The binder covered a patch of the NAD/NADP transhydrogenase alpha subunit from Pseudomonadota where a tyrosine-bearing loop joins two helical segments, with a strand alongside. All structures and shifts in binding described here came from computation, not from measurement.

Target sequence: MPVTHFRVRWPDQSEVTCYSPSSVVSEFFVAGQDYALEEFMRLARQALTSASERVRAKYGYACSSAMDQLEQIENTATRFSAQPDATVRVLGFGR

Starting binder: MSRREQIEFLIDFLQFLIESHPEDGNPRNLLNDLKGFARANGQEELAKELIERFERILKENAGDSYRSLYRKMRRAIRKKIKELRKELGQ

Predicted starting complex, target first:
């Protein structure tokens, strides 16, 4: 269950490296793909919830890094919720 | 679970803990995750010393940046892993 980073480019062209406690997040996104903001958020919630469940299944506790990362993503997304064509690009994955 | 198995599991968790938090995140998250792990797995006594060390780092260095606190806490984790491996005879 290796820790995985995924990089995203937000609609304002800022780039952020996000953490996941599990590589399972790579199963939810295609590297290099643009996602409509709403679709990106749906996938991000699923990905980080799945990663958190991997931690809970192995170690028995709720992983704070997965929850904090999702909260950060949710907060950033609110800055763009009024933009009708907002897209987020998943740039790639790393360890 | 035998004591040896408990120690091996704690080492595995501590290695994961070093890697699972961003350096610029809230360092109290490391403490909270350690407490959560210890409660969930009945390891409060094995983890007690490290929990107390985390609390001391956060209290004595309250003015430090998050990155500085993380570095100190990660060093404490690595030291604990070394101590636990020595107990296992590794």
């Amino acid at each position: 269950m290796p820790v995985t980073h995924f990089r995203v480019r937000w609609p304002d062209q800022s780039e952020v490296t996000c953490y996941s406690p599990s590589s399972v997040v790579s199963e939810f996104f295609v590297a290099g793909q643009d996602y409509a903001l709403e679709e990106f958020m749906r996938l991000a919630r699923q990905a980080l919830t799945s990663a958190s469940e991997r931690v809970r299944a192995k170690y028995g506790y709720a992983c704070s890094s997965a929850m904090d990362q999702l909260e950060q993503i949710e907060n950033t997304a609110t800055r763009f919720s009024a933009q009708p064509d907002a897209t987020v690009r998943v740039l790639g994955f790393g360890r | 679970m035998s004591r040896r198995e408990q120690i091996e599991f704690l080492i595995d968790f501590l290695q994961f803990l070093i890697e699972s938090h961003p350096e610029d995140g809230n360092p109290r998250n490391l403490l909270n995750d350690l407490k959560g792990f210890a409660r969930a797995n009945g390891q409060e006594e094995l983890a007690k010393e490290l929990i107390e060390r985390f609390e001391r780092i956060l209290k004595e260095n309250a003015g430090d940046s998050y990155r500085s606190l993380y570095r100190k806490m990660r060093r404490a984790i690595r030291k604990k892993i070394k101590e636990l491996r020595k107990e296992l005879g590794q």

At the start, the binder's first helix laid Phe9, Phe13 and Phe16 against target Tyr59, while Asp12 hydrogen-bonded to that tyrosine and formed a salt bridge with target Lys58. From the second helix, Asn29, Asp33, Phe37, Ala40 and Asn41 lined the target stretch from Tyr59 to Ser64. Each mutant was made from, and compared with, the best design so far, called the baseline.

## Mutant 1: D33Y

Predicted affinity fell with D33Y. Binder Asp33 had hydrogen-bonded to the backbone and side chain of target Ser64. Tyrosine kept a bond to the serine and rested against target Tyr61 and Cys63, but the backbone bond disappeared, as did binder Asn29's packing on Ser64. A short carboxylate probably suited this spot better than a bulky ring.

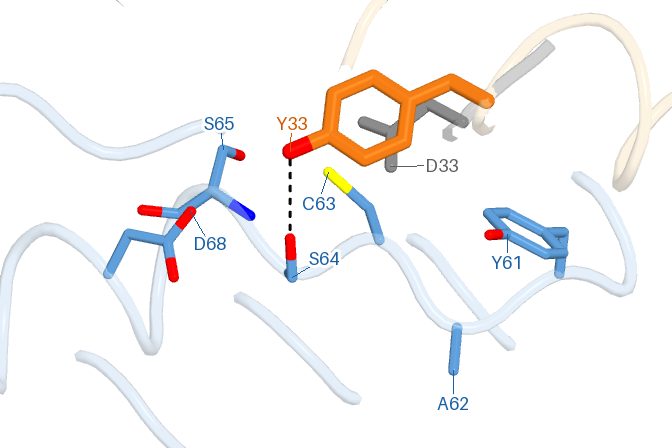
D33Y beside target Tyr61, Cys63 and Ser64, with the old side chain in gray, the new one in orange and target residues in blue. Only one of the repeated predictions is pictured each time, with dashes for its possible hydrogen bonds; the description keeps to bonds found in a majority of the models.

## Mutant 2: N32I

The N32I mutant was predicted to bind more tightly and became the baseline. Asn32, on the binder's second helix, had made no lasting target contact, whereas isoleucine grazed target Ser64. Binder Pro22 also gained contact with target Ser65. Since isoleucine suits a helix better than asparagine does, the benefit may have come partly from steadying the neighboring Asp33.

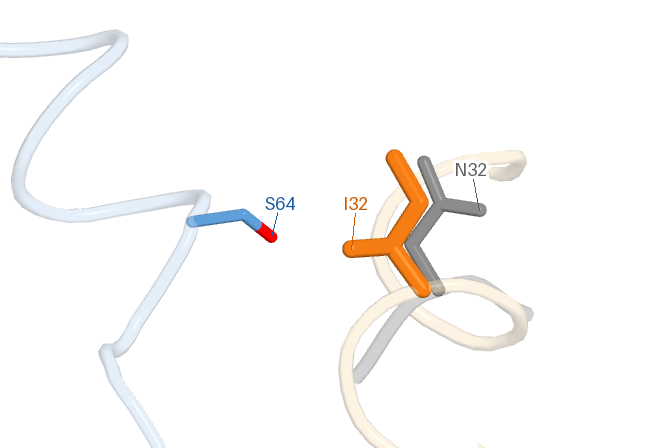
N32I next to target Ser64.

## Mutant 3: K35Q

K35Q left predicted affinity essentially unchanged and was not kept. Neither lysine nor glutamine at this second-helix position engaged the target, so the lost charge apparently mattered little.

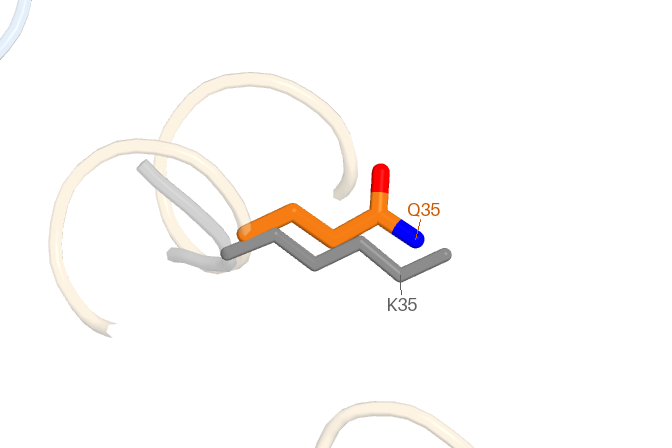
K35Q, with no target residue near enough to show.

## Mutant 4: F9M, F16W, D33P, F37L

The calculation strongly disfavored F9M, F16W, D33P and F37L together. The replaced phenylalanines had all touched target Tyr59, with binder Phe16 also reaching target Met1 and Val55. The mutant could not be placed reliably, leaving its contacts unknown. Proline cannot reproduce Asp33's hydrogen bonds and tends to break helices, but any of the substitutions could have contributed.

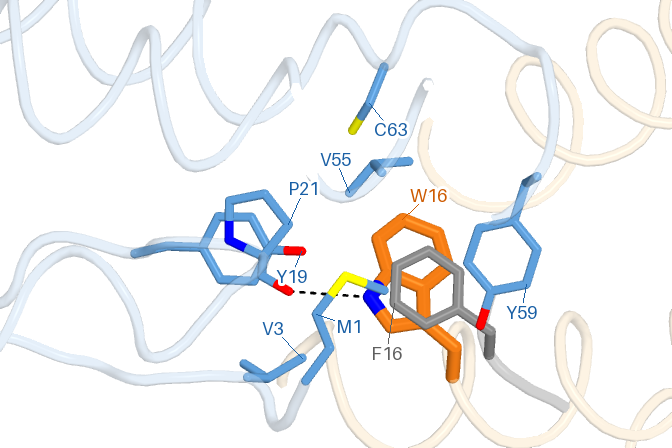
F16W among target Met1, Val3, Val55 and Tyr59.

## Mutant 5: F16Y

With F16Y alone, the binder was predicted to bind more weakly. The new ring stayed on target Tyr59 but exchanged Met1 and Val55 for Val3, while binder Asn29 gained a backbone hydrogen bond with target Ser64. The added hydroxyl was plausibly unwelcome in these largely nonpolar surroundings, and Phe16 stayed.

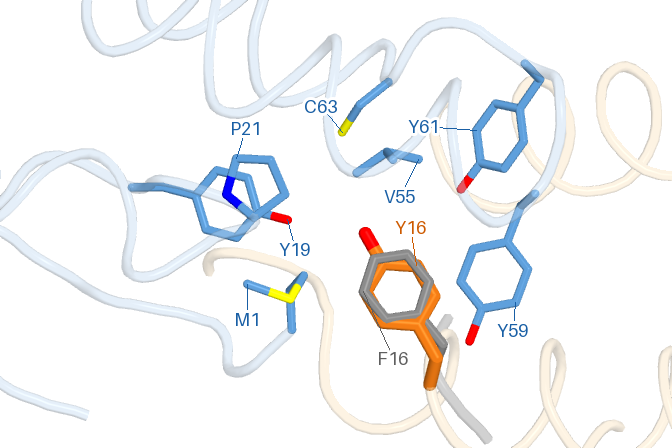
F16Y with target Met1, Tyr19, Val55 and Tyr59.

## Mutant 6: N29T, I32L, D33I, A40L

Combining N29T, I32L, D33I and A40L made predicted affinity fall sharply. In the baseline, binder Asn29 had hydrogen-bonded to target Ser64, Ser65 and Asp68, Asp33 had held Ser64, and Ala40 had sat against target Gly60. No dependable complex emerged for the mutant. Disruption of that polar network was a likely cause, though crowding by leucine near Gly60 was also possible.

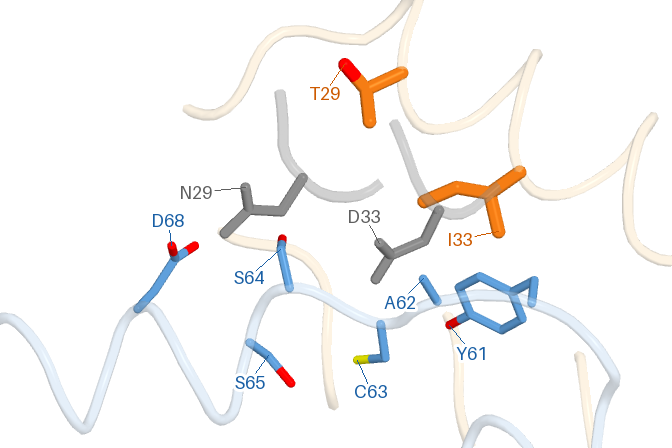
D33I and N29T facing target Tyr61, Ser64, Ser65 and Asp68.

## Mutant 7: F13H, L34E, F37V, M73I

The set F13H, L34E, F37V and M73I was favored by the calculation, and all four substitutions joined N32I in the baseline. Binder His13 preserved the phenylalanine's packing against target Tyr59 and Tyr61 and added a hydrogen bond to Tyr61. Val37 touched both tyrosines, where Phe37 in the preceding baseline had met only Tyr59.

Binder positions 34 and 73, in the second and fourth helices, had no persistent target contact before or after. A ring that both packs and hydrogen-bonds is a natural partner for tyrosine, which made His13 an attractive explanation, but no mutant isolated its effect.

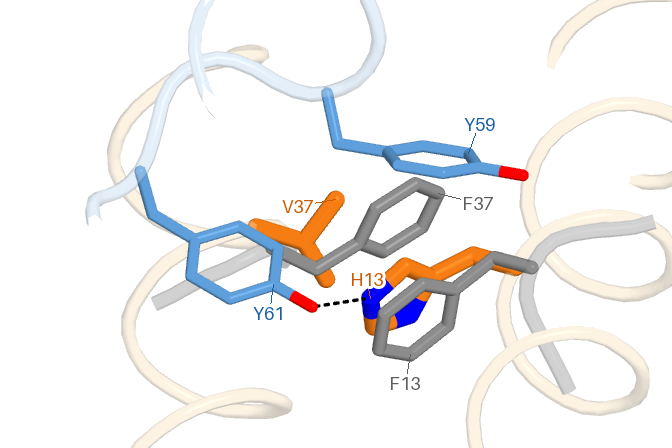
F13H and F37V beside target Tyr59 and Tyr61.

## Mutant 8: F16V, I32Y, D33K, G36S

A mutant carrying F16V, I32Y, D33K and G36S was predicted to bind much more weakly. The binder shifted on the target. Its Val16 still reached target Val55 and Tyr59, but Lys33 lay against Tyr61 without bonding to Ser64, and positions 32 and 36 lost their light contacts. Binder Asp12 also lost its bond to Tyr59, while Ser20 and Pro22 let go of target Tyr19. New contacts, including binder Glu19 with Tyr19, evidently did not compensate.

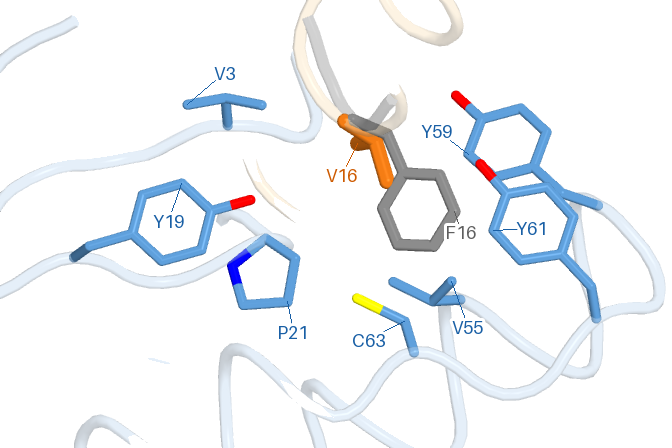
F16V near target Pro21, Val55 and Tyr59, with the old binder superimposed on the new pose.

## Mutant 9: D24G, A40V, N41Q, R53E

Predicted affinity dropped steeply with D24G, A40V, N41Q and R53E. Binder Val40 still met target Gly60, Gln41 still bonded to the Tyr59 backbone, and positions 24 and 53 remained without stable target contacts. Elsewhere, binder Asn29 lost its bond to target Ser65 and Val37 left Tyr59, while binder Ser20 and His21 picked up Ser65. These exchanges did not readily explain so large a loss.

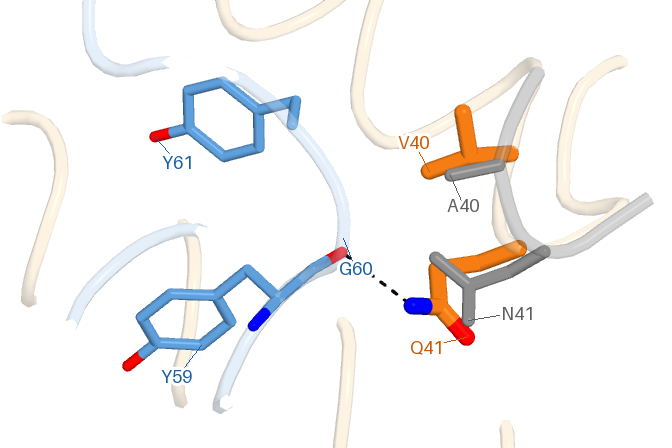
A40V and N41Q along target Tyr59, Gly60 and Tyr61.

## Mutant 10: H13R, F16L, I32W, D33E

Together, H13R, F16L, I32W and D33E were heavily disfavored by the calculation. They replaced the binder's hydrogen-bond partners for target Tyr61 and Ser64, along with the ring covering Val55. Glutamate kept the charge of Asp33 but may have been too long for the same bonds. With the mutant's placement uncertain, that remained conjecture.

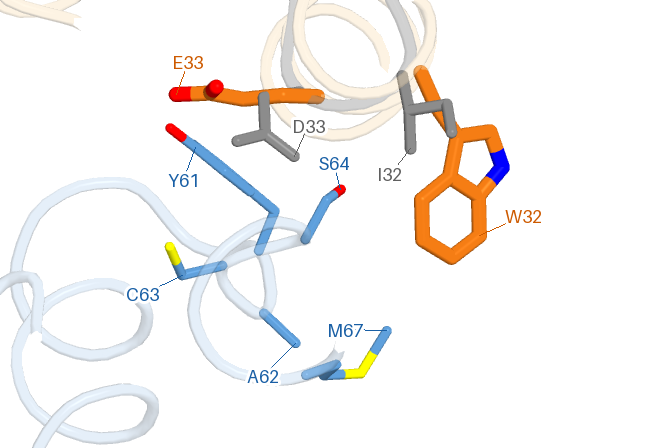
D33E and I32W near target Tyr61, Ser64 and Met67, with the mutant overlaid on the baseline pose.

## Mutant 11: D12K, L17F, P22A, D33S

Far weaker binding was predicted for D12K, L17F, P22A and D33S. Binder Asp12 and Asp33 had bonded to target Tyr59 and Ser64 respectively, Leu17 had brushed Tyr61, and the loop residue Pro22 had rested on Tyr19 and Ser65. Modelling gave no trustworthy arrangement afterward, perhaps because several parts of the interface were disturbed at once.

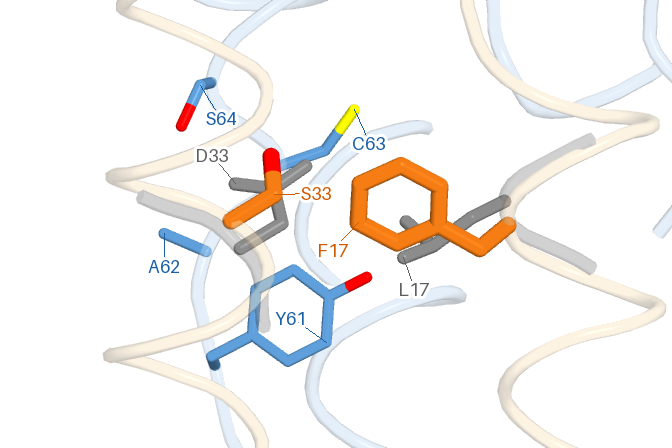
D33S and L17F near target Tyr61 and Ser64, with the mutant placed in the baseline pose.

## Mutant 12: K35Q

On the updated baseline, K35Q again made no appreciable difference to predicted affinity. Binder position 35 still had no settled contact with the target as either residue, and lysine was retained.

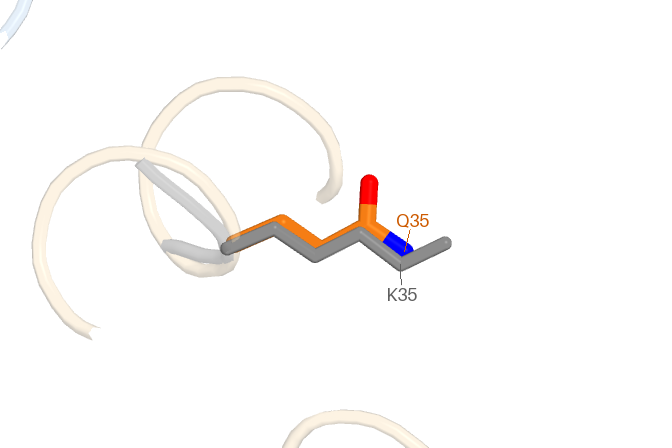
K35Q, with no target residue within drawing range.

## Mutant 13: F9A, D12E, L17D, I32L

F9A, D12E, L17D and I32L produced a large fall in predicted affinity. Binder Ala9 no longer reached target Tyr59, and Glu12 leaned on that tyrosine without the former hydrogen bond. Asp17 lost leucine's slight contact with target Tyr61, Leu32 skimmed Ser64 much as isoleucine had, and binder Asn29 lost its bond to target Asp68. A looser hold around Tyr59 probably contributed.

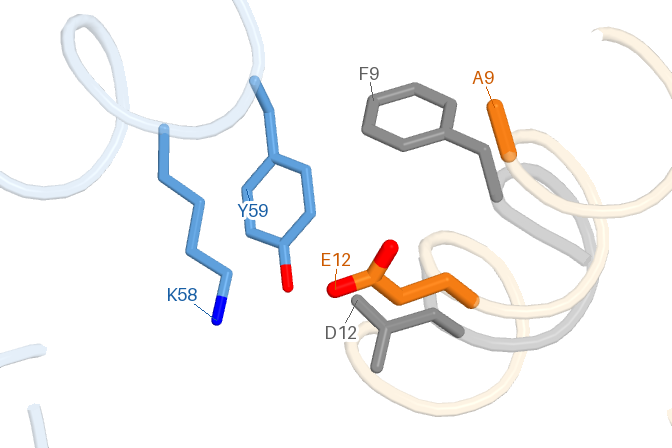
D12E and F9A beside target Lys58 and Tyr59.

## Mutant 14: K35R

The calculation was indifferent to K35R, so the baseline stood. Arginine preserved the positive charge and, like lysine and glutamine at this binder position, found no regular partner on the target.

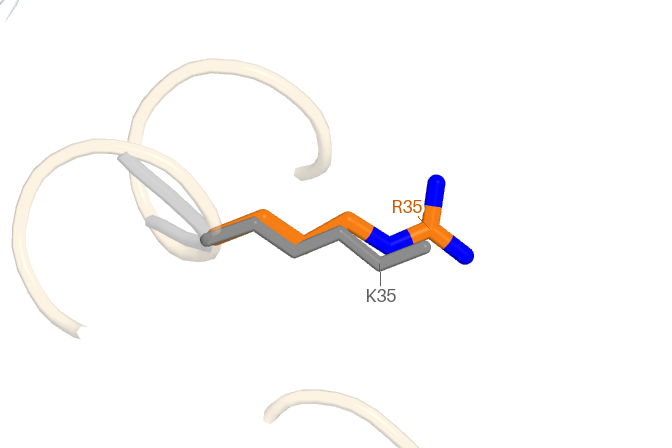
K35R, with no target residue close enough to appear.

## Mutant 15: D12I, S20V, P22F, G36V

With D12I, S20V, P22F and G36V, the binder was expected to bind far more weakly. Isoleucine could not supply Asp12's hydrogen bond to target Tyr59. Binder Ser20 had made a backbone hydrogen bond with target Tyr19, Pro22 had nestled against Tyr19 and Ser65, and Gly36 had just reached Tyr61. Extra bulk at those sites may have obstructed docking, although no reliable complex was available to show it.

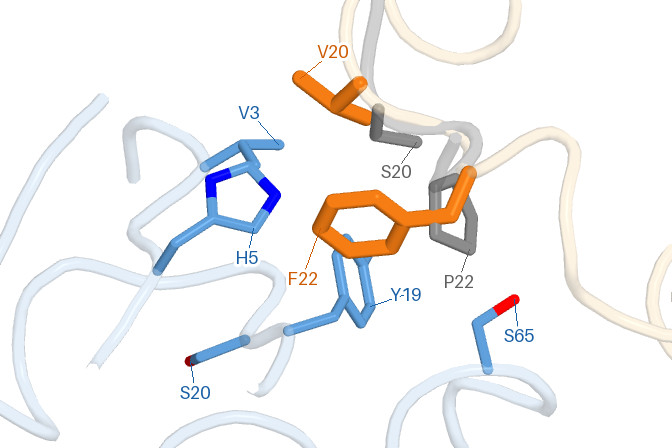
P22F and S20V near target Val3, Tyr19 and Ser65, with the mutant superimposed on the baseline pose.

## Mutant 16: N29D

The single substitution N29D was strongly disfavored by the calculation. Binder Asn29 had hydrogen-bonded to target Ser65 and Asp68. Aspartate still lay against Ser64, but lost those bonds and brought a negative charge close to Asp68. Because the two side chains are almost the same size, repulsion and the missing amide donor were the likely causes.

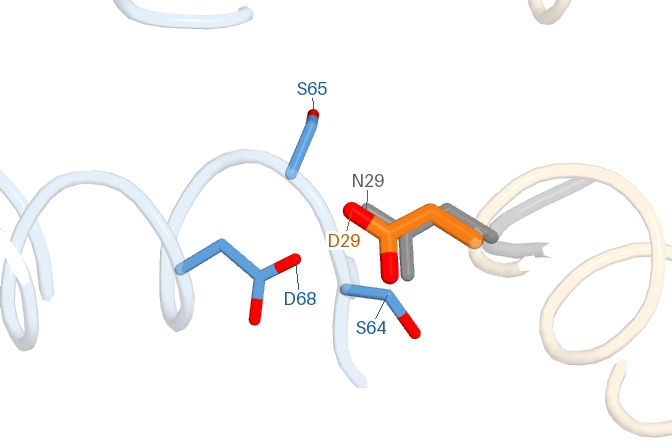
N29D opposite target Ser64, Ser65 and Asp68.

## The resulting design and the target's preferences

The best design was mutant 7, carrying F13H, N32I, L34E, F37V and M73I relative to the start. It was predicted to bind far more tightly than the starting binder, with a confidently modelled interface.

Final sequence: MSRREQIEFLIDHLQFLIESHPEDGNPRNLLIDEKGVARANGQEELAKELIERFERILKENAGDSYRSLYRKIRRAIRKKIKELRKELGQ

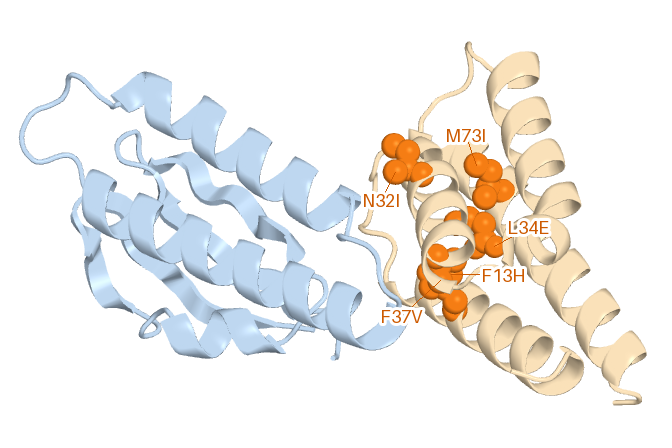
The whole final complex, with the target in pale blue, the binder in pale orange and side chains that differ from the start as orange spheres.

The predictions favored a binder that enclosed target Tyr59 and Tyr61 with a mix of packing and hydrogen bonds. Nonpolar Phe9, Phe16 and Val37 supplied the packing, Asp12 and His13 bonded to the tyrosines, and Ala40 and Asn41 met the adjoining backbone. Around target Ser64, Ser65 and Asp68, they favored short polar side chains, namely a carboxylate at binder position 33 and a neutral amide at 29, with isoleucine preferred over asparagine at 32. Binder Ser20 and Pro22 covered target Tyr19, while position 35 tolerated both alternatives tried.

Single substitutions gave the clearest predicted warnings: avoid tyrosine at 16 or 33, and a negative charge at 29. Evidence for the other interface positions came from grouped substitutions, which argued more tentatively against stripping contacts from Tyr59 or enlarging the small binder residues lying close to the target.